# Fitting an antibody to a charged face of malonate semialdehyde decarboxylase

How can an antibody grip a surface where acids and bases sit side by side? This site on bacterial malonate semialdehyde decarboxylase consists largely of polar helix and loop residues, so a binder must make up for the water it displaces, and a charge that attracts one residue may repel its neighbour. All structures and binding outcomes here are computed predictions, not assay results.

Target sequence: MTEGRSDKEIKNIMDTVQDCSVEAFSVPIRDRYQIVTEHKPGRMILLDTGLGFERSEEAIVIQVFTSPRATINKNKFYKLLSKKLQENCNLDPKDLLISVMTNTDVDWSFGFGETQYLSGELPKDDKS

Starting antibody Fv: VH: QVQLQESGAEVMKPGASVKISCKATGYVFTKSPVEWMKQRPGGGLEYIGEIKPKYSHTYYNEKFKGKATFTADTSSNTAYMQLSSLTSEDSAVYYCARWDEGELYWGQGTTLTVSS VL: DIELTQSPATLSVTPGDSVSLSCRASQSVRDHLHWYQQKSHEPPRLLIKYATQLASGIPSRFSGSGSGTDFTLSINSVETEDFGMYFCGQDYNVQTTFGGGTKLEIK

The prefixes H: and L: mark the antibody's heavy and light chains, each numbered sequentially, while unprefixed residues belong to the target. The antibody's binding loops are called CDRs.

## Trial 1

Q: What does a larger ring in CDR-L2, L:Tyr50Trp, do?

A: The modelled interface deteriorates. The tyrosine rests against Lys11, whereas the tryptophan variant cannot be placed reliably on the target, so contacts do not explain the loss. The starting design stays.

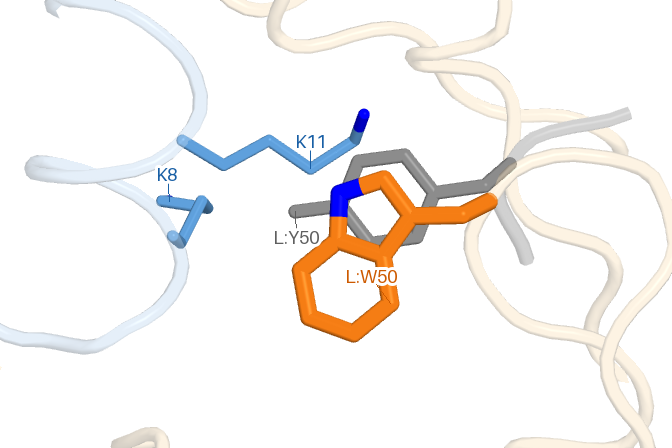
L:Tyr50Trp near Lys8 and Lys11, with the old side chain gray, the new one orange and target residues blue. Throughout, dashed lines are the polar contacts of just the one model drawn; the discussion ignores those that don't recur across predictions.

## Trial 2

Q: How does H:Pro33His + H:Glu35Asp + L:Val94Tyr, spanning CDR-H1 and CDR-L3, fare?

A: It underperforms in silico and is dropped. Originally H:Pro33 touches Glu9, H:Glu35 forms a salt bridge with Lys8, and L:Val94 lies against Asn90 while pairing backbones with Glu87. The variant's binding position is uncertain. A shorter acid might miss Lys8, or either new ring might crowd the interface.

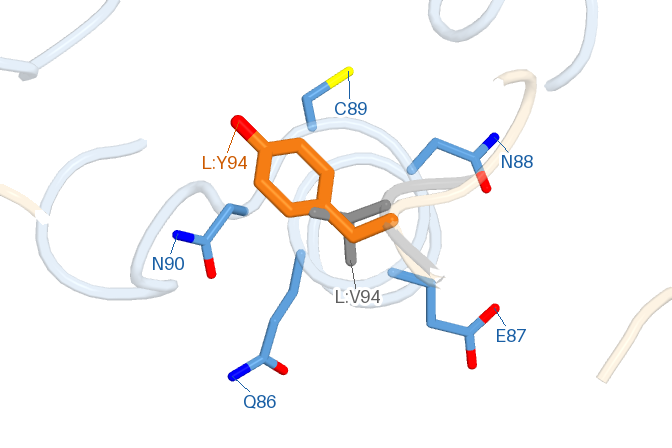
L:Val94Tyr beside the target stretch from Gln86 to Asn90.

## Trial 3

Q: What follows from H:Trp99Lys + L:Arg30Pro + L:Asp91Glu, in CDR-H3, CDR-L1 and CDR-L3?

A: A predicted loss, so the start remains the best design so far. H:Trp99 and L:Asp91 both contact Lys8, the latter through a salt bridge, while L:Arg30 pairs with Asp15 and Asp19. No dependable arrangement emerges for the variant, but proline cannot supply arginine's charge, and the new lysine may repel Lys8.

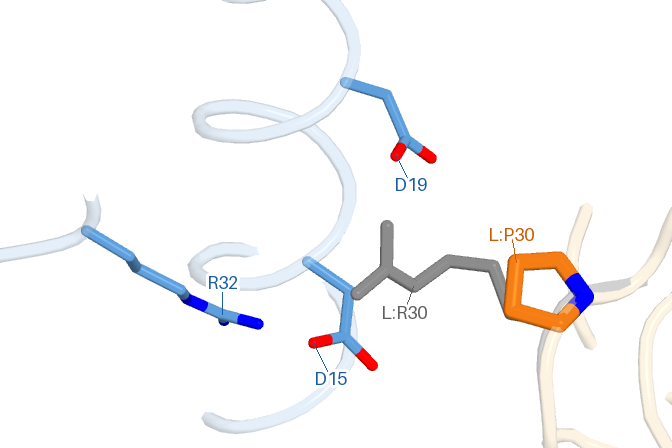
L:Arg30Pro, overlaid on the earlier design's pose, with Asp15, Asp19 and Arg32.

## Trial 4

Q: What happens when L:Asn93Arg adds a positive charge to CDR-L3?

A: The modelled interface improves, and the mutation is kept. Asparagine simply leans on Asn88. Arginine contacts both Glu87 and Asn88, forming a salt bridge with the first and a hydrogen bond with the second. These additions apparently outweigh having the positive Lys84 nearby.

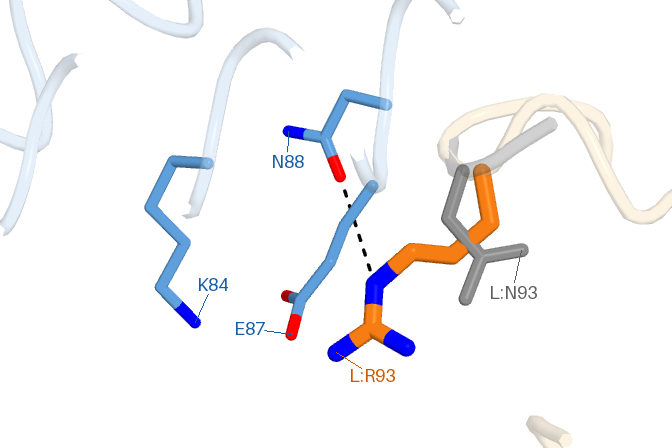
L:Asn93Arg among Lys84, Glu87 and Asn88.

## Trial 5

Q: How does CDR-H1 respond to H:Pro33Phe alone?

A: The variant is a far poorer predicted binder and is discarded. Proline sits against Glu9, but with phenylalanine the complex has no trustworthy geometry. This position may need proline's compactness or its restraint on the backbone, which would also fit the histidine result in trial 2.

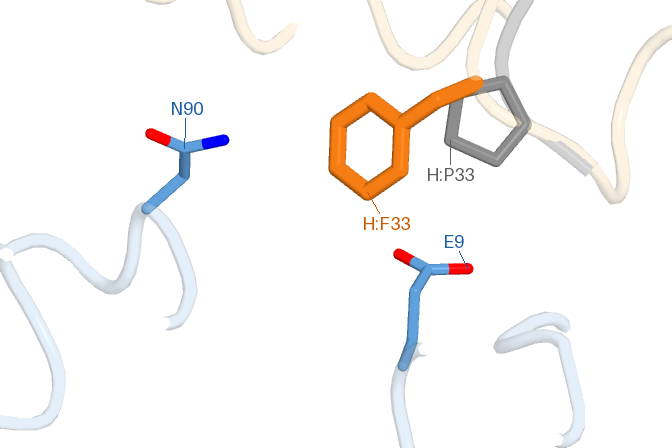
H:Pro33Phe with Glu9 and Asn90.

## Trial 6

Q: What comes of H:Pro33Arg + L:Arg30Lys + L:Tyr92His?

A: A large predicted loss, and none is kept. Besides replacing the proline again, this alters the partner of Asp15 and Asp19 and removes a CDR-L3 tyrosine that hydrogen-bonds to Asp19 and touches Asn88. Lysine keeps the charge but lacks arginine's broad, forked tip. With the variant's placement unresolved, the blame cannot be divided.

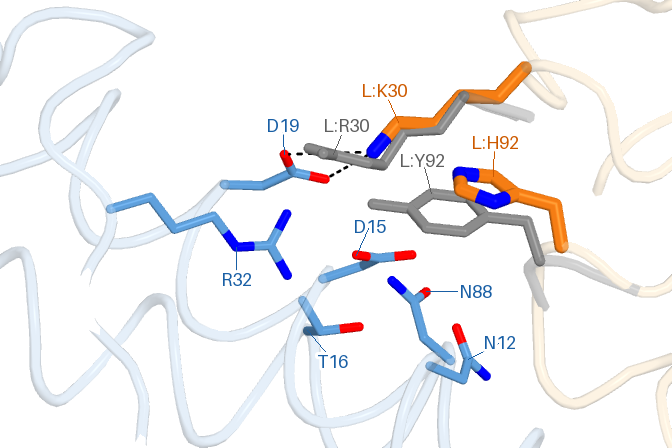
L:Arg30Lys + L:Tyr92His around Asn12, Asp15, Asp19 and Asn88.

## Trial 7

Q: Where does rewriting CDR-L1 with L:Arg30Ser + L:Asp31Glu + L:His32Lys lead?

A: The modelled interface deteriorates sharply, so the old loop stays. It complements a target helix: L:Arg30 pairs with Asp15 and Asp19, L:Asp31 pairs with Lys11, and L:His32 hydrogen-bonds to Asp15. The new contacts cannot be read reliably, though losing the arginine and bringing a lysine near Lys11 plausibly spoil this charge pattern.

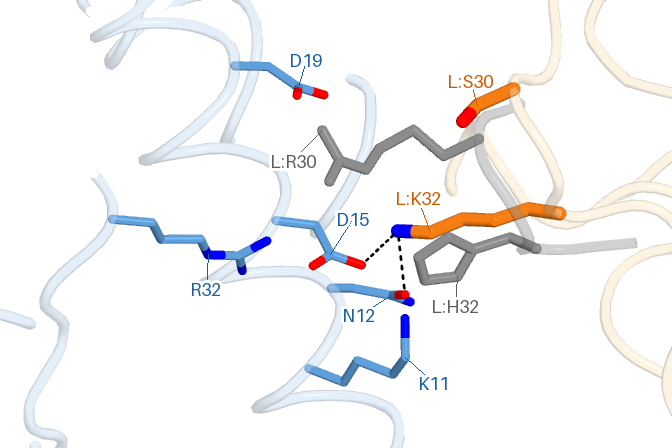
L:Arg30Ser + L:His32Lys facing Lys11, Asn12, Asp15 and Asp19.

## Trial 8

Q: What is the effect of three larger side chains, H:Thr30His + L:Tyr92Trp + L:Val94Ile?

A: The predicted effect is positive, and all three carry forward. L:Trp92 trades the tyrosine's hydrogen bonds for broad contact with Asn12, Asp15, Thr16, Asp19 and Asn88. L:Ile94 preserves valine's backbone bonds to Glu87 and Asn88. In CDR-H1, threonine only grazes Gly4, and histidine finds no lasting partner. The wide indole ring is a likely contributor, though it is not tested alone.

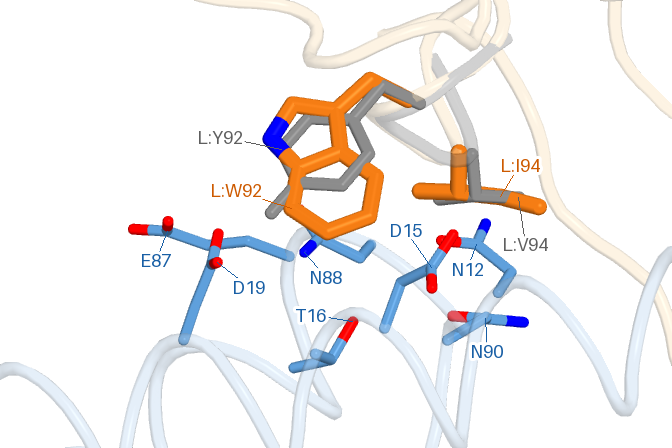
L:Tyr92Trp + L:Val94Ile with Asn12, Thr16, Asp19, Glu87, Asn88 and Asn90.

## Trial 9

Q: How about H:Tyr55Leu + H:His57Lys + H:Leu104Glu, in CDR-H2 and CDR-H3?

A: This outperforms in silico and becomes the best design so far. Where histidine merely touches Glu58, H:Lys57 adds a salt bridge to it and a hydrogen bond to the Asn90 backbone, which may account for the gain. The leucine at H:55 meets Glu58 rather than Glu57, and H:104 has no stable target contact before or after. Elsewhere, H:Trp99 and H:Gly102 gain hydrogen bonds to Asp7, while H:Thr58 loses its bond to Asn90 and L:Asp91 fits less closely against Lys8.

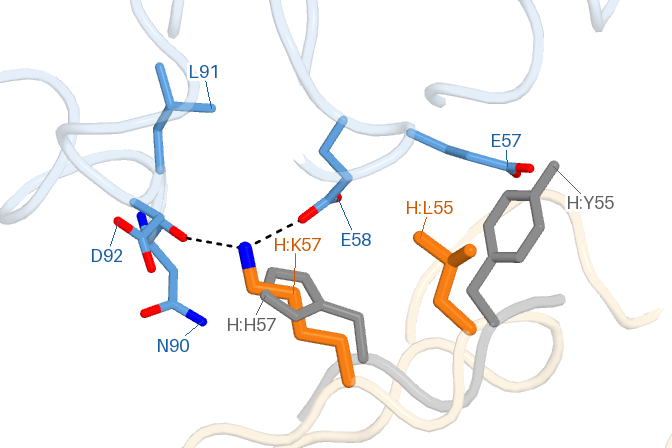
H:Tyr55Leu + H:His57Lys near Glu57, Glu58 and Asn90.

## Trial 10

Q: What does the less polar combination H:Lys52Ala + H:Leu55Ile + L:Tyr50Phe yield?

A: A poorer predicted binder, which is set aside. Alanine gives up the salt bridges from H:Lys52 to Glu9 and Glu58. H:Ile55 still touches Glu58, and L:Phe50 reaches Lys8 as well as Lys11. The lost charge pairs probably matter more than the extra packing or any relief of repulsion from Arg5.

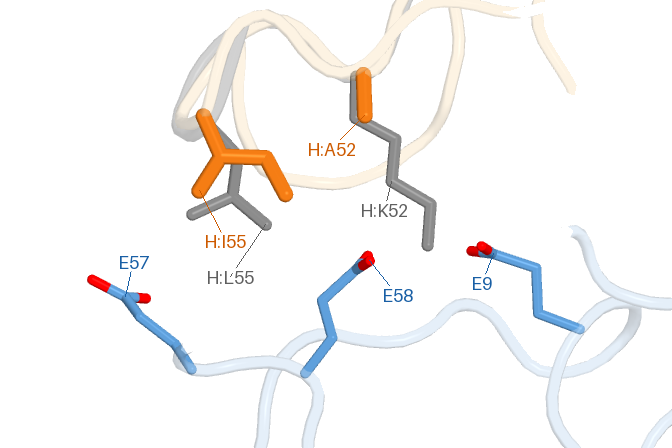
H:Lys52Ala + H:Leu55Ile beside Glu9, Glu57 and Glu58.

## Trial 11

Q: How does H:Ser32Thr + H:Leu55Asn + L:Trp92Ile compare?

A: The predicted effect is strongly negative, and the set is dropped. H:Thr32 settles against Ser6 and H:Asn55 hydrogen-bonds to Glu58, but L:Ile92 loses all of tryptophan's packing, retaining only a backbone bond to Asn12. H:Lys57 also loosens against Glu58, and L:Asp91 loses its backbone bond to Asn12. Removing the large ring seems the likeliest cause.

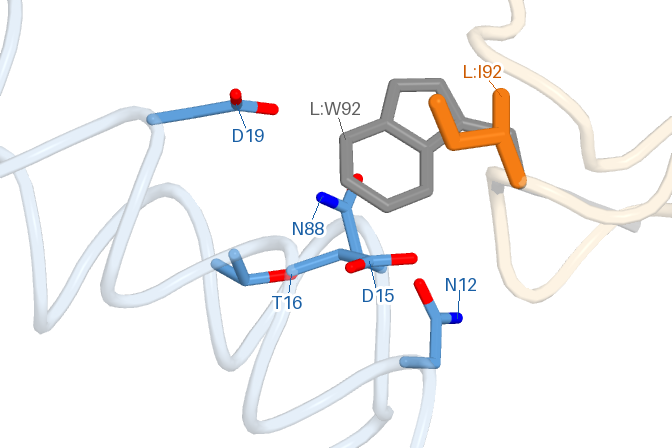
L:Trp92Ile with Asn12, Asp15, Thr16, Asp19 and Asn88.

## Trial 12

Q: What if the mutation from trial 1 returns within H:Ser32Gln + L:Tyr50Trp + L:Thr96Ser?

A: The result is a predicted gain, and all three are adopted. H:Gln32 rests on Ser6, which serine only brushes, and L:Trp50 covers Lys8 in addition to Lys11. Neither residue at L:96 holds a target contact. Aromatic faces suit lysine's hydrocarbon stem, yet this same tryptophan underperforms in the starting design. Its effect may depend on earlier mutations, or its companions may offset a cost.

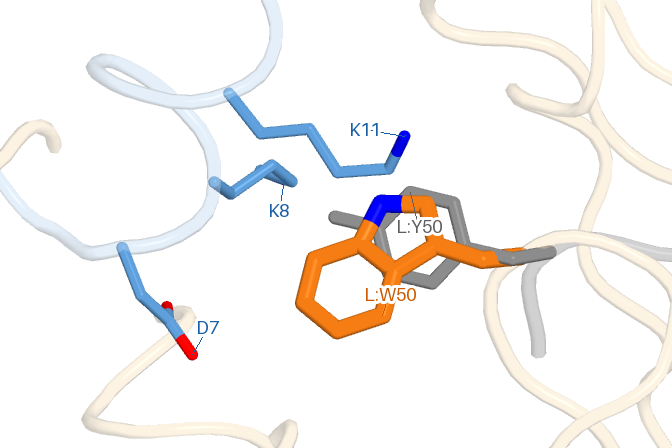
L:Tyr50Trp alongside Asp7, Lys8 and Lys11.

## Trial 13

Q: What do two aromatics and an acid, H:Leu55Trp + H:Lys57Phe + L:Ile94Asp, bring?

A: The variant underperforms by a wide margin in silico and is not retained. Its position on the target is too uncertain to give new contacts. Phenylalanine cannot reproduce the salt bridge from H:Lys57 to Glu58, tryptophan may crowd leucine's place against Glu57 and Glu58, and aspartate could repel Glu87, which L:Ile94 touches.

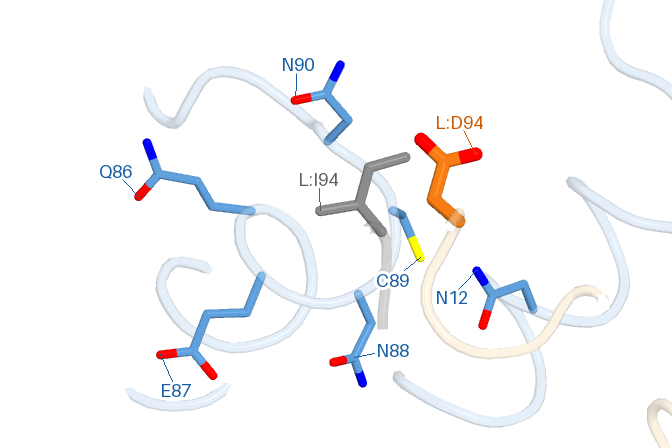
L:Ile94Asp near Asn12, Glu87, Asn88 and Asn90.

## Trial 14

Q: How do the neutral amides of H:Gln32Asn + L:Asp91Gln + L:Arg93Asn perform?

A: The modelled interface deteriorates, leaving the best design so far unchanged. H:Asn32 adds a hydrogen bond to the Ser6 backbone, but L:Gln91 exchanges a salt bridge with Lys8 for a hydrogen bond and packing, and L:Asn93 scarcely reaches Glu87 or Asn88. H:Lys31 also loses its salt bridge to Glu57. Trial 4 suggests that undoing the arginine contributes.

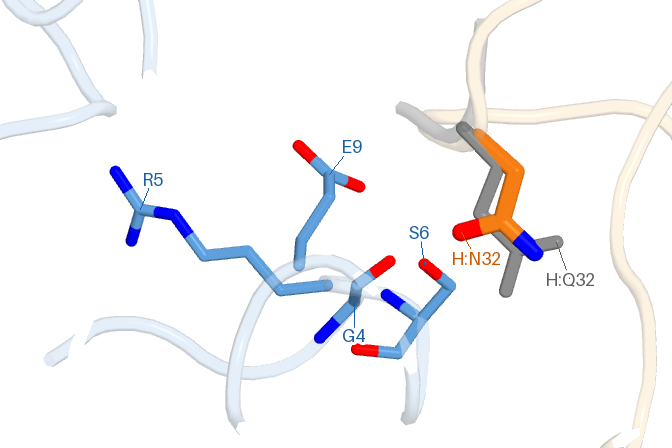
H:Gln32Asn with Gly4, Arg5, Ser6 and Glu9.

## What the predictions favor

The overall best design combines the mutations of trials 4, 8, 9 and 12 and is a far better predicted binder than the start.

Final sequence: VH: QVQLQESGAEVMKPGASVKISCKATGYVFHKQPVEWMKQRPGGGLEYIGEIKPKLSKTYYNEKFKGKATFTADTSSNTAYMQLSSLTSEDSAVYYCARWDEGEEYWGQGTTLTVSS VL: DIELTQSPATLSVTPGDSVSLSCRASQSVRDHLHWYQQKSHEPPRLLIKWATQLASGIPSRFSGSGSGTDFTLSINSVETEDFGMYFCGQDWRIQSTFGGGTKLEIK

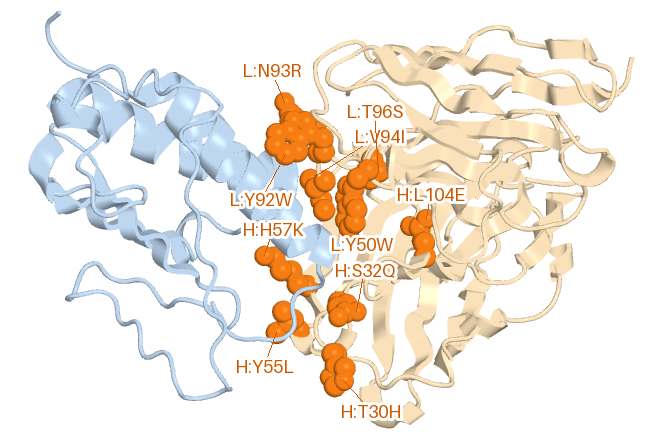
The final complex, with the target pale blue, the antibody pale orange and side chains that differ from the start as orange spheres.

The predictions favor charges matched locally. Long basic side chains serve the acidic patches: L:Arg30 at Asp15 and Asp19, H:Lys52 at Glu9 and Glu58, H:Lys57 at Glu58, and H:Lys31 at Glu57. L:Arg93, beside Glu87 and Asn88, is the only gain traced to a single mutation. Acids answer the target's lysines, with H:Glu35 and L:Asp91 at Lys8 and L:Asp31 at Lys11.

Around these pairs, the models favor broad rings: L:Trp92 across Asn12 to Asp19, H:Trp99 against Lys8 and, depending on context, L:Trp50 over Lys8 and Lys11. They also favor compact proline at H:33 and an aliphatic residue at L:94, whose backbone pairs with Glu87 and Asn88.

The changes to avoid, judged mostly from combined mutations, are removing salt bridges, adding bulk at H:33, shrinking the ring at L:92, and placing an acid or an aromatic at L:94.